Mutating a minibinder against the phosphatase PhoE

Our target is the broad specificity phosphatase PhoE from Actinoplanes.

Target sequence: MPQDPEELLADWQWRVQRQTETTQELSRRMQQVTASAESRDGDVAVTVDHAGGLSGLTLTDEAMRLAPDDLARLIMATSRRAQSRLSDEMADLVKGMFGADSATTSFVAGTYADRFPAQPSDGHEGRGR

Starting minibinder sequence: PSFELFKKIIRVHELVEGTEGLILLVDEEGYDAIMKNLSRISDLVAEGDPANDPEIDRLVREIEGHLAKAEEKLKALPQ

Here is the predicted structure of the unmutated complex.
Amino acid sequence: MPQDPEELLADWQWRVQRQTETTQELSRRMQQVTASAESRDGDVAVTVDHAGGLSGLTLTDEAMRLAPDDLARLIMATSRRAQSRLSDEMADLVKGMFGADSATTSFVAGTYADRFPAQPSDGHEGRGR
Amino acid sequence: PSFELFKKIIRVHELVEGTEGLILLVDEEGYDAIMKNLSRISDLVAEGDPANDPEIDRLVREIEGHLAKAEEKLKALPQ
Repeated sequence: MPQDPEELLADWQWRVQRQTETTQELSRRMQQVTASAESRDGDVAVTVDHAGGLSGLTLTDEAMRLAPDDLARLIMATSRRAQSRLSDEMADLVKGMFGADSATTSFVAGTYADRFPAQPSDGHEGRGR
Repeated sequence: PSFELFKKIIRVHELVEGTEGLILLVDEEGYDAIMKNLSRISDLVAEGDPANDPEIDRLVREIEGHLAKAEEKLKALPQ
């Protein structure tokens, strides 16, 4: 560590500014992330926002022929797949900005993976985590 | 936690990581307190219960207080 007090304070201020700017940029990029998934036959398509909330839903005529309980289950399964893709996108984003070994990467990617666990593939490869 | 609180947690993680050597230099007790709070925040986040958000927010504010104290100690070093 530098021994000069002026250098220590300047170093602190620089680190605070750099870390503040980096986290502001991460937050901005995270808010722009969305993810989508479709059911196997394409009957249901779901889009989720950066928080995993439903932001888009499309249903085909064929989807509307399903019994109500079957349609609801398909929507929920498709939503969970979209949320799982969101988690992948967030992990890629934070790894790209901070590297795989960063505590920030572990926290962000871990939190999204816990909230939106990997789903059995409906045409997806399994998710290594 | 809410997304706004999640952003605060990320920010304090990065600030502490970026400044930990300097915190240790001027306020080792503050550093120990910060580490305890970060560990507790991690446990509360893992529980996934929105009722924990006020406690998480309090723990974050305590970390911010320790960071502010470390900065004041740096400013007070003899020139």

Every structure and every effect on binding here is computed, not measured.

Round 1. We begin with L67N and L77F. The binder's Leu67, in helix 3, grazes target Trp12, and its Leu77, in a loop, rests on target Pro5. The pair is predicted to weaken binding severely, so we keep the starting design. The variant cannot be placed reliably on the target. Asparagine may destabilize the helix, or phenylalanine may crowd the loop, but we cannot separate the two.

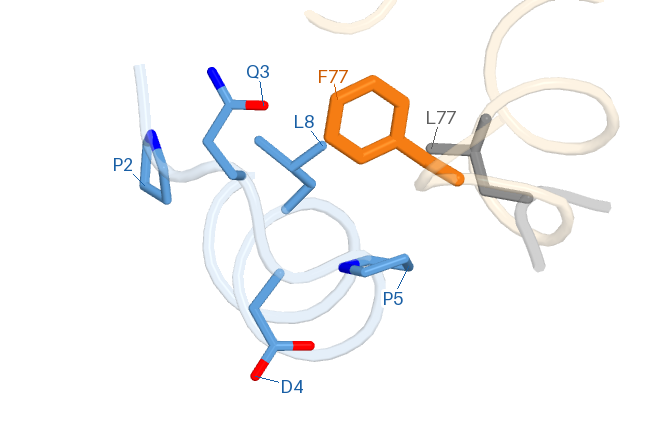
L77F overlaid on the earlier pose, with the old side chain gray, the new one orange and target residues, including Pro5 and Leu8, blue. Here and below, any dashes link polar atoms that lie close in one sampled model; some don't hold up in repeat predictions, and the text doesn't count them.

Round 2. Now take F6L and V16F, both in helix 1. Binder Phe6 nestles among target Met30, Phe107, Val108, Thr111 and Tyr112, while binder Val16 has no lasting contact with the target. This variant should bind far less tightly than the starting design, and we set it aside. Again, no dependable arrangement of the complex emerges. Leucine may underfill the largely hydrophobic patch, or the new ring at position 16 may disturb the binder's own packing.

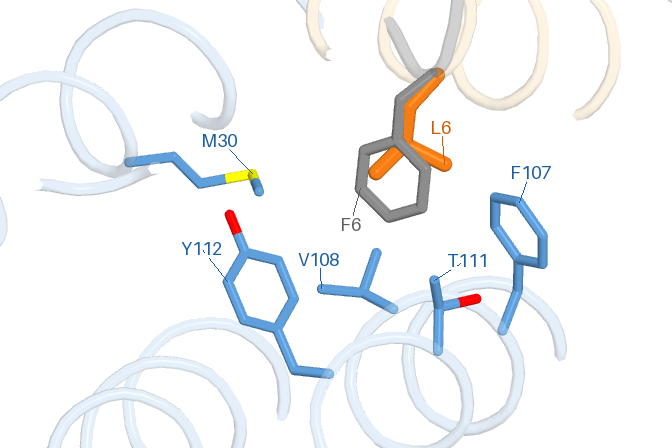
F6L overlaid on the earlier pose, among target Met30, Phe107, Val108, Thr111 and Tyr112.

Round 3. G21D replaces a helix 1 glycine that has no regular partner on the target. Introduced into the binder, it gives an improved predicted affinity, and we carry it forward. Asp21 forms a salt bridge with target Arg15. Binder Thr19 also meets that arginine and binder Glu14 hydrogen-bonds to target Gln19, while binder Leu22 leaves target Asp11. The charge pairing may help, but so may simply replacing a flexible glycine within a helix.

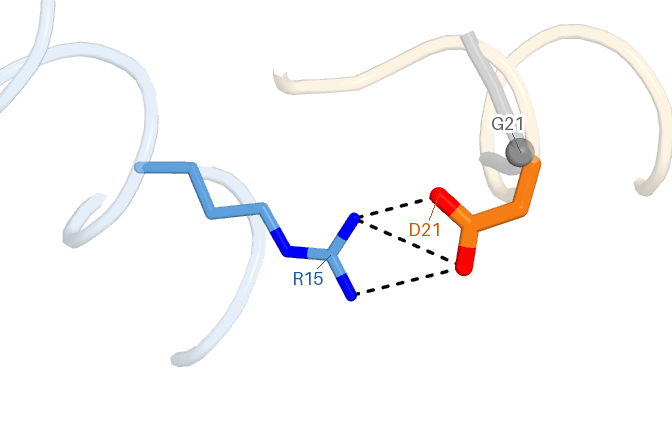
G21D beside target Arg15.

Round 4. Next come V45L and E71Q. Binder Val45, in helix 2, lies against target Phe107, and binder Glu71, in helix 3, against target Trp12. The pair is expected to leave the binder much less able to bind than the best design so far, so neither mutation stays. Both new side chains keep the same partners, which leaves the drop unexplained. Perhaps the larger leucine fits poorly, but that is a guess.

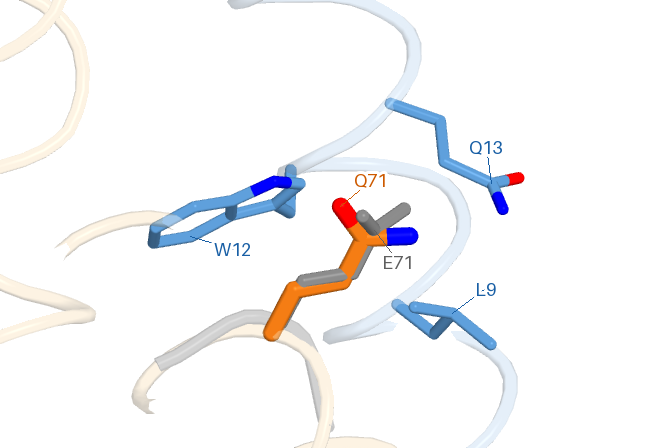
E71Q with target Leu9, Trp12 and Gln13.

Round 5. K7E reverses the charge of a helix 1 lysine that touches target Ser27, and K75R changes a helix 3 lysine that touches target Leu9. Here's what the pair does: it raises predicted affinity, and both mutations are kept. Glu7 hydrogen-bonds to target Ser27 and Gln31, while Arg75 stays on Leu9. Binder Leu67 and Gln79 pick up target Trp12 and Glu6, respectively, while binder Ile10 and Glu14 lose packing against target Thr23 and Thr104. The hydrogen bonds are a tempting explanation, but this round cannot credit either mutation alone.

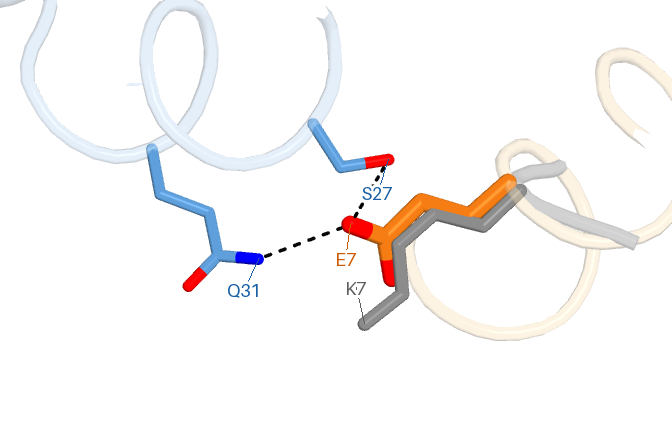
K7E with target Ser27 and Gln31.

Round 6. L15I moves the branch point of a helix 1 side chain that leans on target Val16. Basically, it pushes predicted binding neither up nor down, so we keep leucine. Ile15 still meets Val16, and target Thr23 trades binder Glu14 for binder Ile10 and Arg11. Either hydrophobic shape seems adequate beside the target's valine.

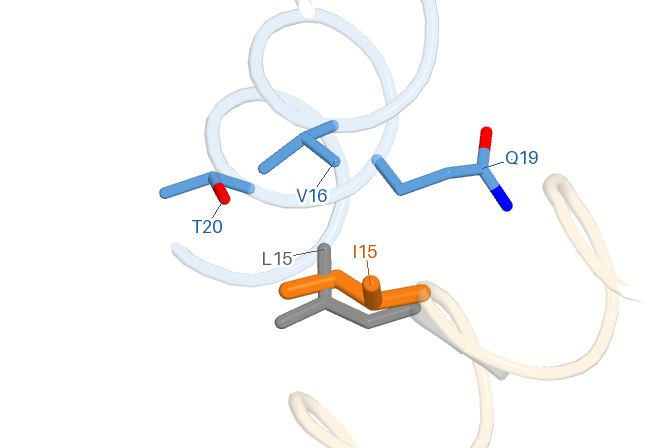
L15I with target Val16, Gln19 and Thr20.

Round 7. E14A shortens a helix 1 glutamate that hydrogen-bonds to target Gln19 and Thr104 and lies against target Thr23 and Phe98. The mutation improves computed binding and joins the best design so far. Ala14 keeps the Phe98 contact and bonds to Gln19 and Thr104 through its backbone. Binder Glu17 gains a hydrogen bond to target Ser102, binder His13 reaches target Phe107, and binder Ile10 shifts from target Leu26 to Met30, though binder Leu67 leaves target Trp12. Plausibly, a small, helix-favoring residue avoids burying a charge beside an aromatic ring and lets its neighbors settle in.

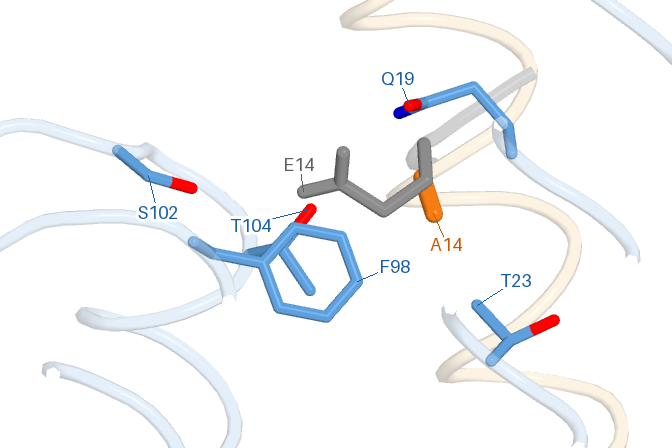
E14A with target Gln19, Thr23, Phe98, Ser102 and Thr104.

Round 8. With T19Y, we put a large ring in helix 1, where threonine touches target Trp12 and Arg15. The variant should bind less tightly than the best design so far, and threonine stays. Tyr19 keeps both partners and adds target Val16, while binder Arg11 reaches target Thr23. So extra contacts need not mean a better fit. The ring may be too bulky for this spot.

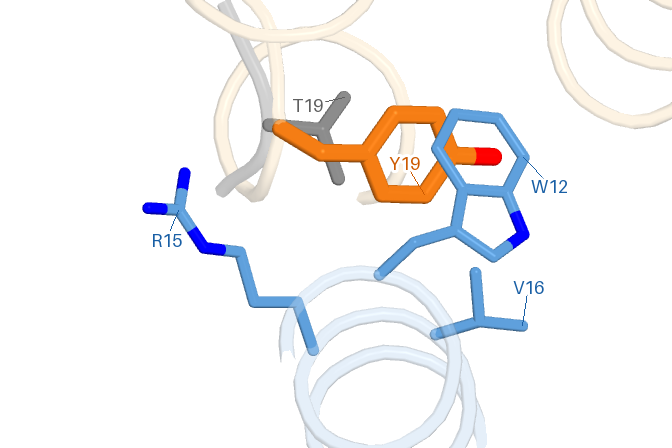
T19Y with target Trp12, Arg15 and Val16.

Round 9. F6A and E17N both shorten helix 1 side chains. Phe6 fills the patch around target Met30 and Phe107. Glu17 hydrogen-bonds to target Ser102 and Thr104, and to the backbone of target Ala103 and Thr104. Introduced together, the mutations give a badly compromised predicted affinity, and we drop them. Ala6 only brushes Phe107, and Asn17 holds no stable contact. Binder Phe3 and Ile10 also lose Met30, and binder Glu7 loses its packing against target Ser27. A hydrophobic anchor and a polar one disappear at once, and either loss could account for the result.

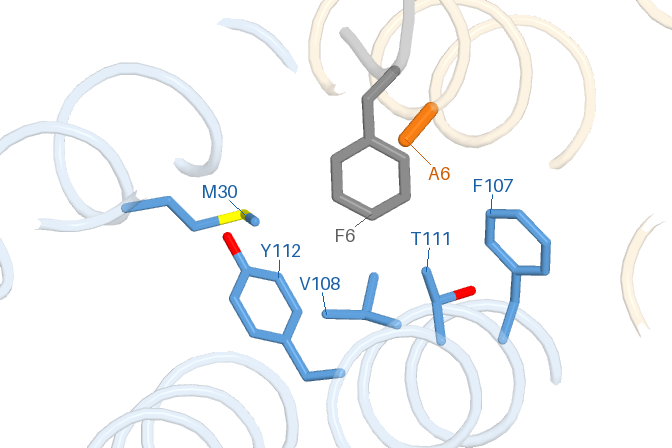
F6A with target Met30, Phe107, Val108, Thr111 and Tyr112.

Round 10. Over in helix 2, S42Q lengthens a serine that just skims target Phe107. The variant is expected to be about as able to bind as the best design so far, so serine remains. Gln42 now lies against the ring. Presumably a flexible polar side chain earns little from touching this hydrophobic surface.

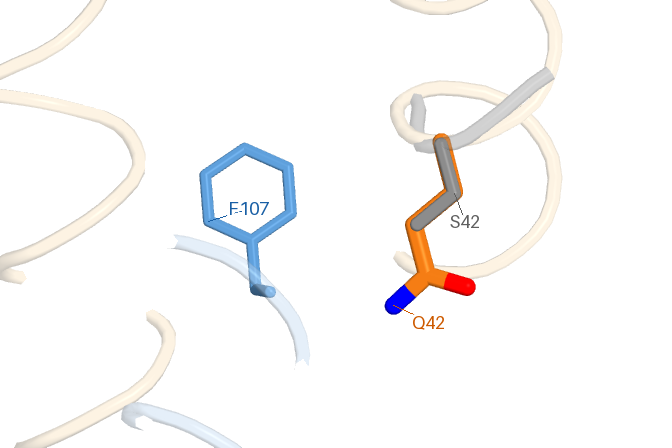
S42Q beside target Phe107.

Round 11. Back in helix 1, I10Y replaces an isoleucine that contacts target Met30 and Val108. Here's what it does: it keeps modelled affinity roughly unchanged, and we stay with isoleucine. Tyr10 retains those partners, adds target Thr23, Leu26 and Phe107, and hydrogen-bonds to target Ser27. But binder Phe6 loses Met30, so the larger ring may gain ground at its neighbor's expense.

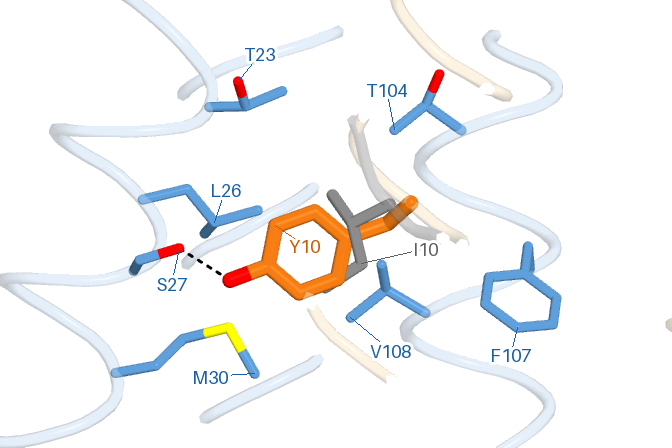
I10Y among target residues including Thr23, Leu26, Ser27, Met30, Phe107 and Val108.

Round 12. Consider L15R with E17Q, both in helix 1. Leu15 rests on target Val16, and Glu17 bonds to the target stretch from Ser102 to Thr104. Basically, the pair pushes predicted binding downward and is not kept. Arg15 swaps the valine contact for a hydrogen bond to target Thr20. Gln17 preserves the glutamate's hydrogen bonds but no longer packs against target Ala103, and binder Ala14 loses its backbone bonds to the target. The cost could be lost hydrophobic packing, or the loss of a negative charge where a target helix begins and its backbone amides would favor one.

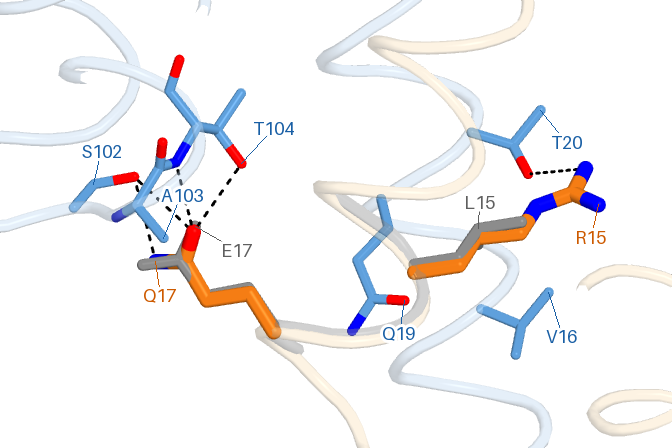
E17Q and L15R with target Val16, Gln19, Thr20, Ser102, Ala103 and Thr104.

Round 13. L15I returns, this time with P78A. Binder Leu15 touches target Val16, and binder Pro78, in the terminal loop, hardly reaches target Pro5. Together they have essentially no effect on computed binding, and neither is adopted. Ile15 holds the same partner, and Ala78 settles against target Pro5 and Glu6, while binder Ala14 loses its backbone bond to target Thr104. These small changes may cancel, or may simply matter little.

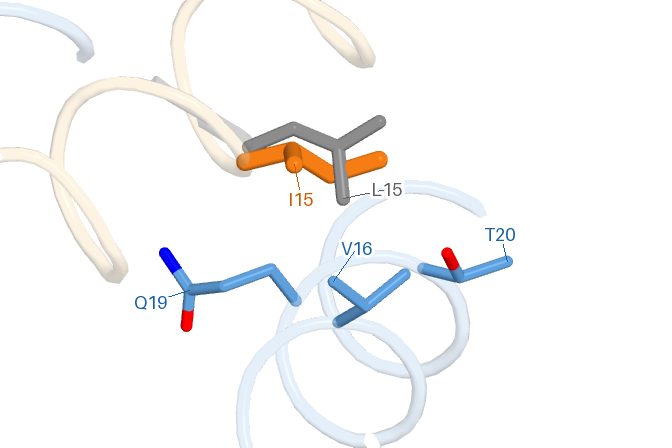
L15I beside target Val16, Gln19 and Thr20.

Round 14. F6W and I10H sit a turn apart on helix 1. Both original residues touch target Met30 and Val108, and Phe6 also reaches target Phe107, Thr111 and Tyr112. The variant should bind less tightly than the best design so far, so we leave it behind. Trp6 retains only Phe107 and Thr111, whereas His10 keeps the isoleucine's partners and adds Phe107. Binder Phe3 loses Met30, and binder Glu7 loses its hydrogen bonds to the target. This suggests that tryptophan fits the patch poorly, although the more polar histidine may share the blame.

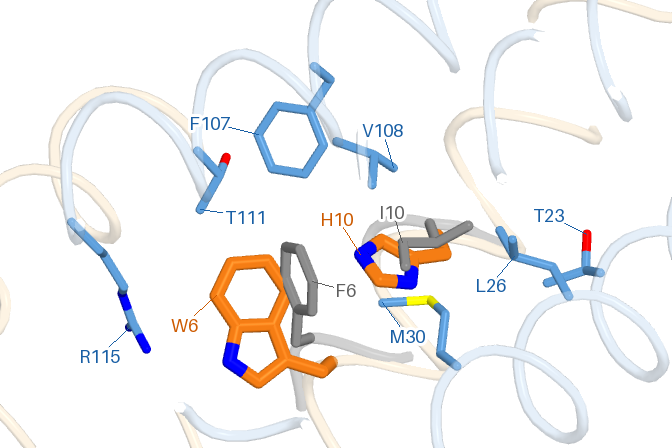
F6W and I10H among target residues including Met30, Phe107, Val108 and Thr111.

Round 15. D21L replaces the helix 1 aspartate that pairs with target Arg15. Introduced into the binder, it gives a predicted affinity that is about conserved, and aspartate stays. Leu21 makes no persistent target contact. Binder Thr19 and Leu22 also let go of Arg15, and Leu22 returns to target Asp11. The salt bridge therefore looks dispensable. Aspartate and leucine both suit a helix better than glycine, which may explain the gain in round 3.

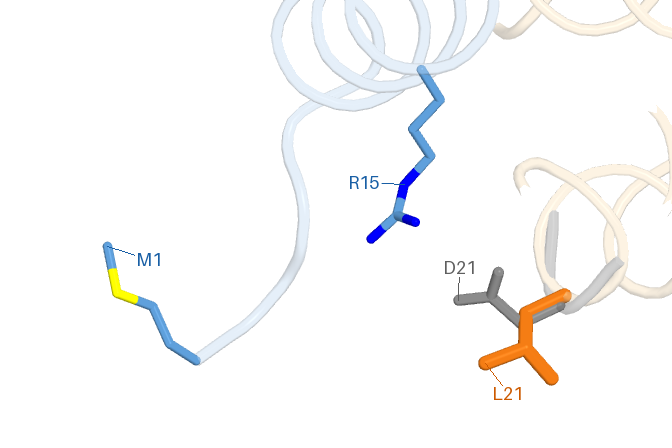
D21L with target Met1 and Arg15.

Round 16. E7K restores the starting lysine in helix 1, where glutamate hydrogen-bonds to target Ser27 and Gln31. This is predicted to leave the binder about as able to bind as before, so we retain Glu7. Lys7 touches Ser27 without those bonds, and binder Phe6 loses target Val108. The bonds appear unnecessary here. That hints that K75R mattered in round 5, although E14A has since changed the background.

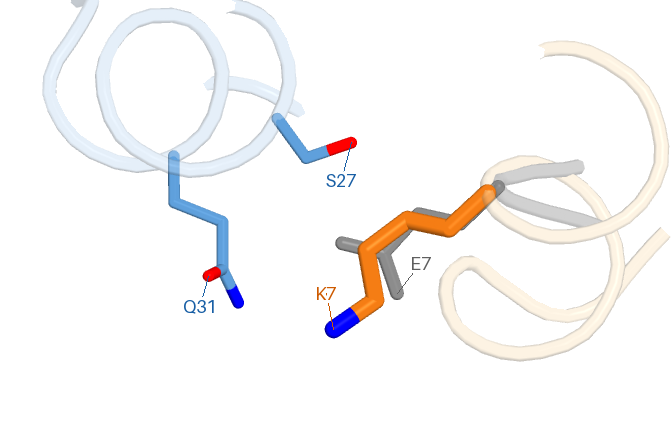
E7K with target Ser27 and Gln31.

Round 17. I23M alters a helix 1 residue that sits against target Trp12. Here's what it does: it leaves expected affinity much as it was, and isoleucine stays. Met23 still covers the tryptophan, now joined by binder Leu67, and binder Leu74 reaches target Leu9. Meanwhile, binder Phe6 and Thr19 lose target Val108 and Arg15, respectively. The broad tryptophan ring seems to accept either hydrophobic partner.

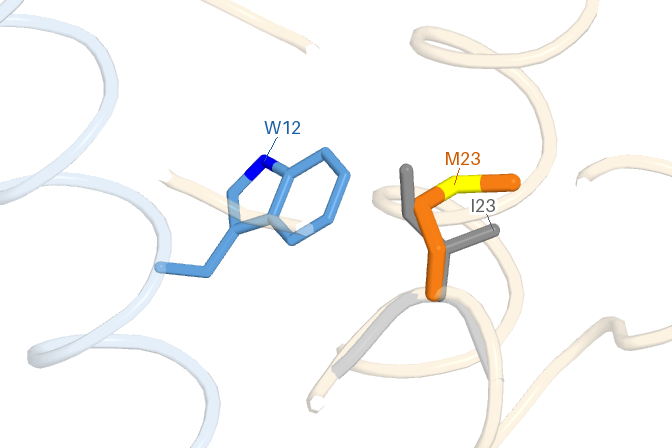
I23M beside target Trp12.

Round 18. E71R reverses the charge of a helix 3 residue that also lies against target Trp12. Basically, it pushes predicted binding nowhere, and we keep glutamate. Arg71 maintains the contact, while binder Leu67 gains Trp12 and binder Leu74 gains target Leu8. The side chain's carbon stem probably matters more than its charge. That turns suspicion toward V45L in round 4, without clearing E71Q.

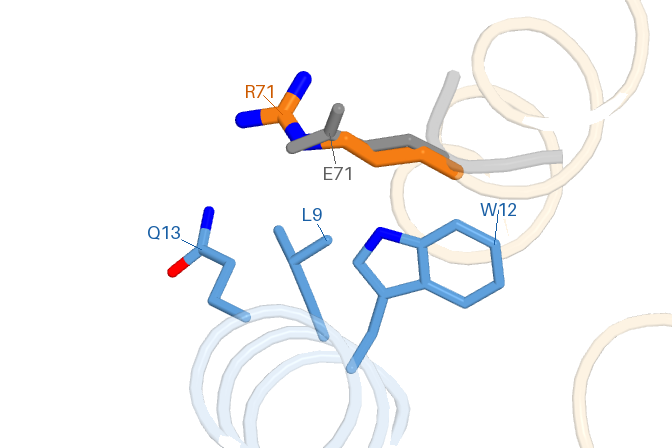
E71R with target Leu9, Trp12 and Gln13.

The best design overall is the one from round 7, carrying K7E, E14A, G21D and K75R. It is predicted to bind far better than the start, and its interface is modelled with confidence.

Final sequence: PSFELFEKIIRVHALVEGTEDLILLVDEEGYDAIMKNLSRISDLVAEGDPANDPEIDRLVREIEGHLAKAEEKLRALPQ

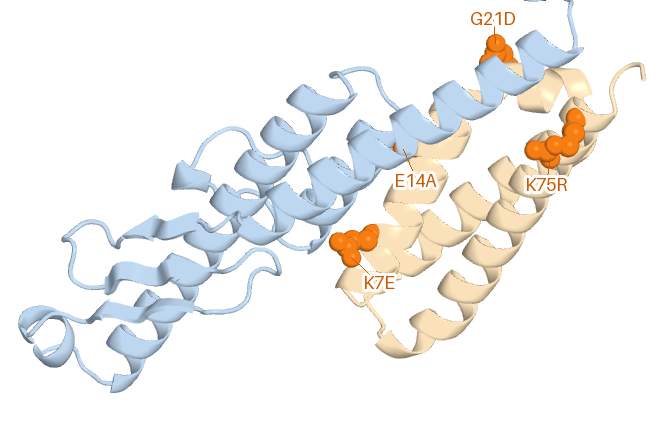
The whole final complex, with the target pale blue, the binder pale orange and side chains that differ from the start as orange spheres.

So what does this target want? The predictions favor an interface carried mainly by binder helix 1. At one end, binder Phe3, Phe6, Ile9 and Ile10, helped by Val45 from helix 2, cover the hydrophobic surface around target Met30 and Phe107. In the middle, they favor a small Ala14, leucine or isoleucine at binder position 15, and Glu17 facing target Ser102 to Thr104. At the other end, a compact Thr19 and hydrophobic residues at 22 and 23 join binder helix 3 around target Trp12, while binder Leu25, Arg75 and Leu77 meet target Leu8, Leu9 and Pro5. Binder position 21 accepts aspartate or leucine, and positions 7 and 71 tolerate either charge.

The predictions argue against glutamate at binder position 14, tyrosine at 19 and glycine at 21. They also suggest caution in replacing binder Phe6, Glu17 or Val45, and in changing Leu67 and Leu77 together, though that evidence comes only from paired mutations. Above all, they favor side chains that fit the space available, since added contacts alone often bring no predicted gain.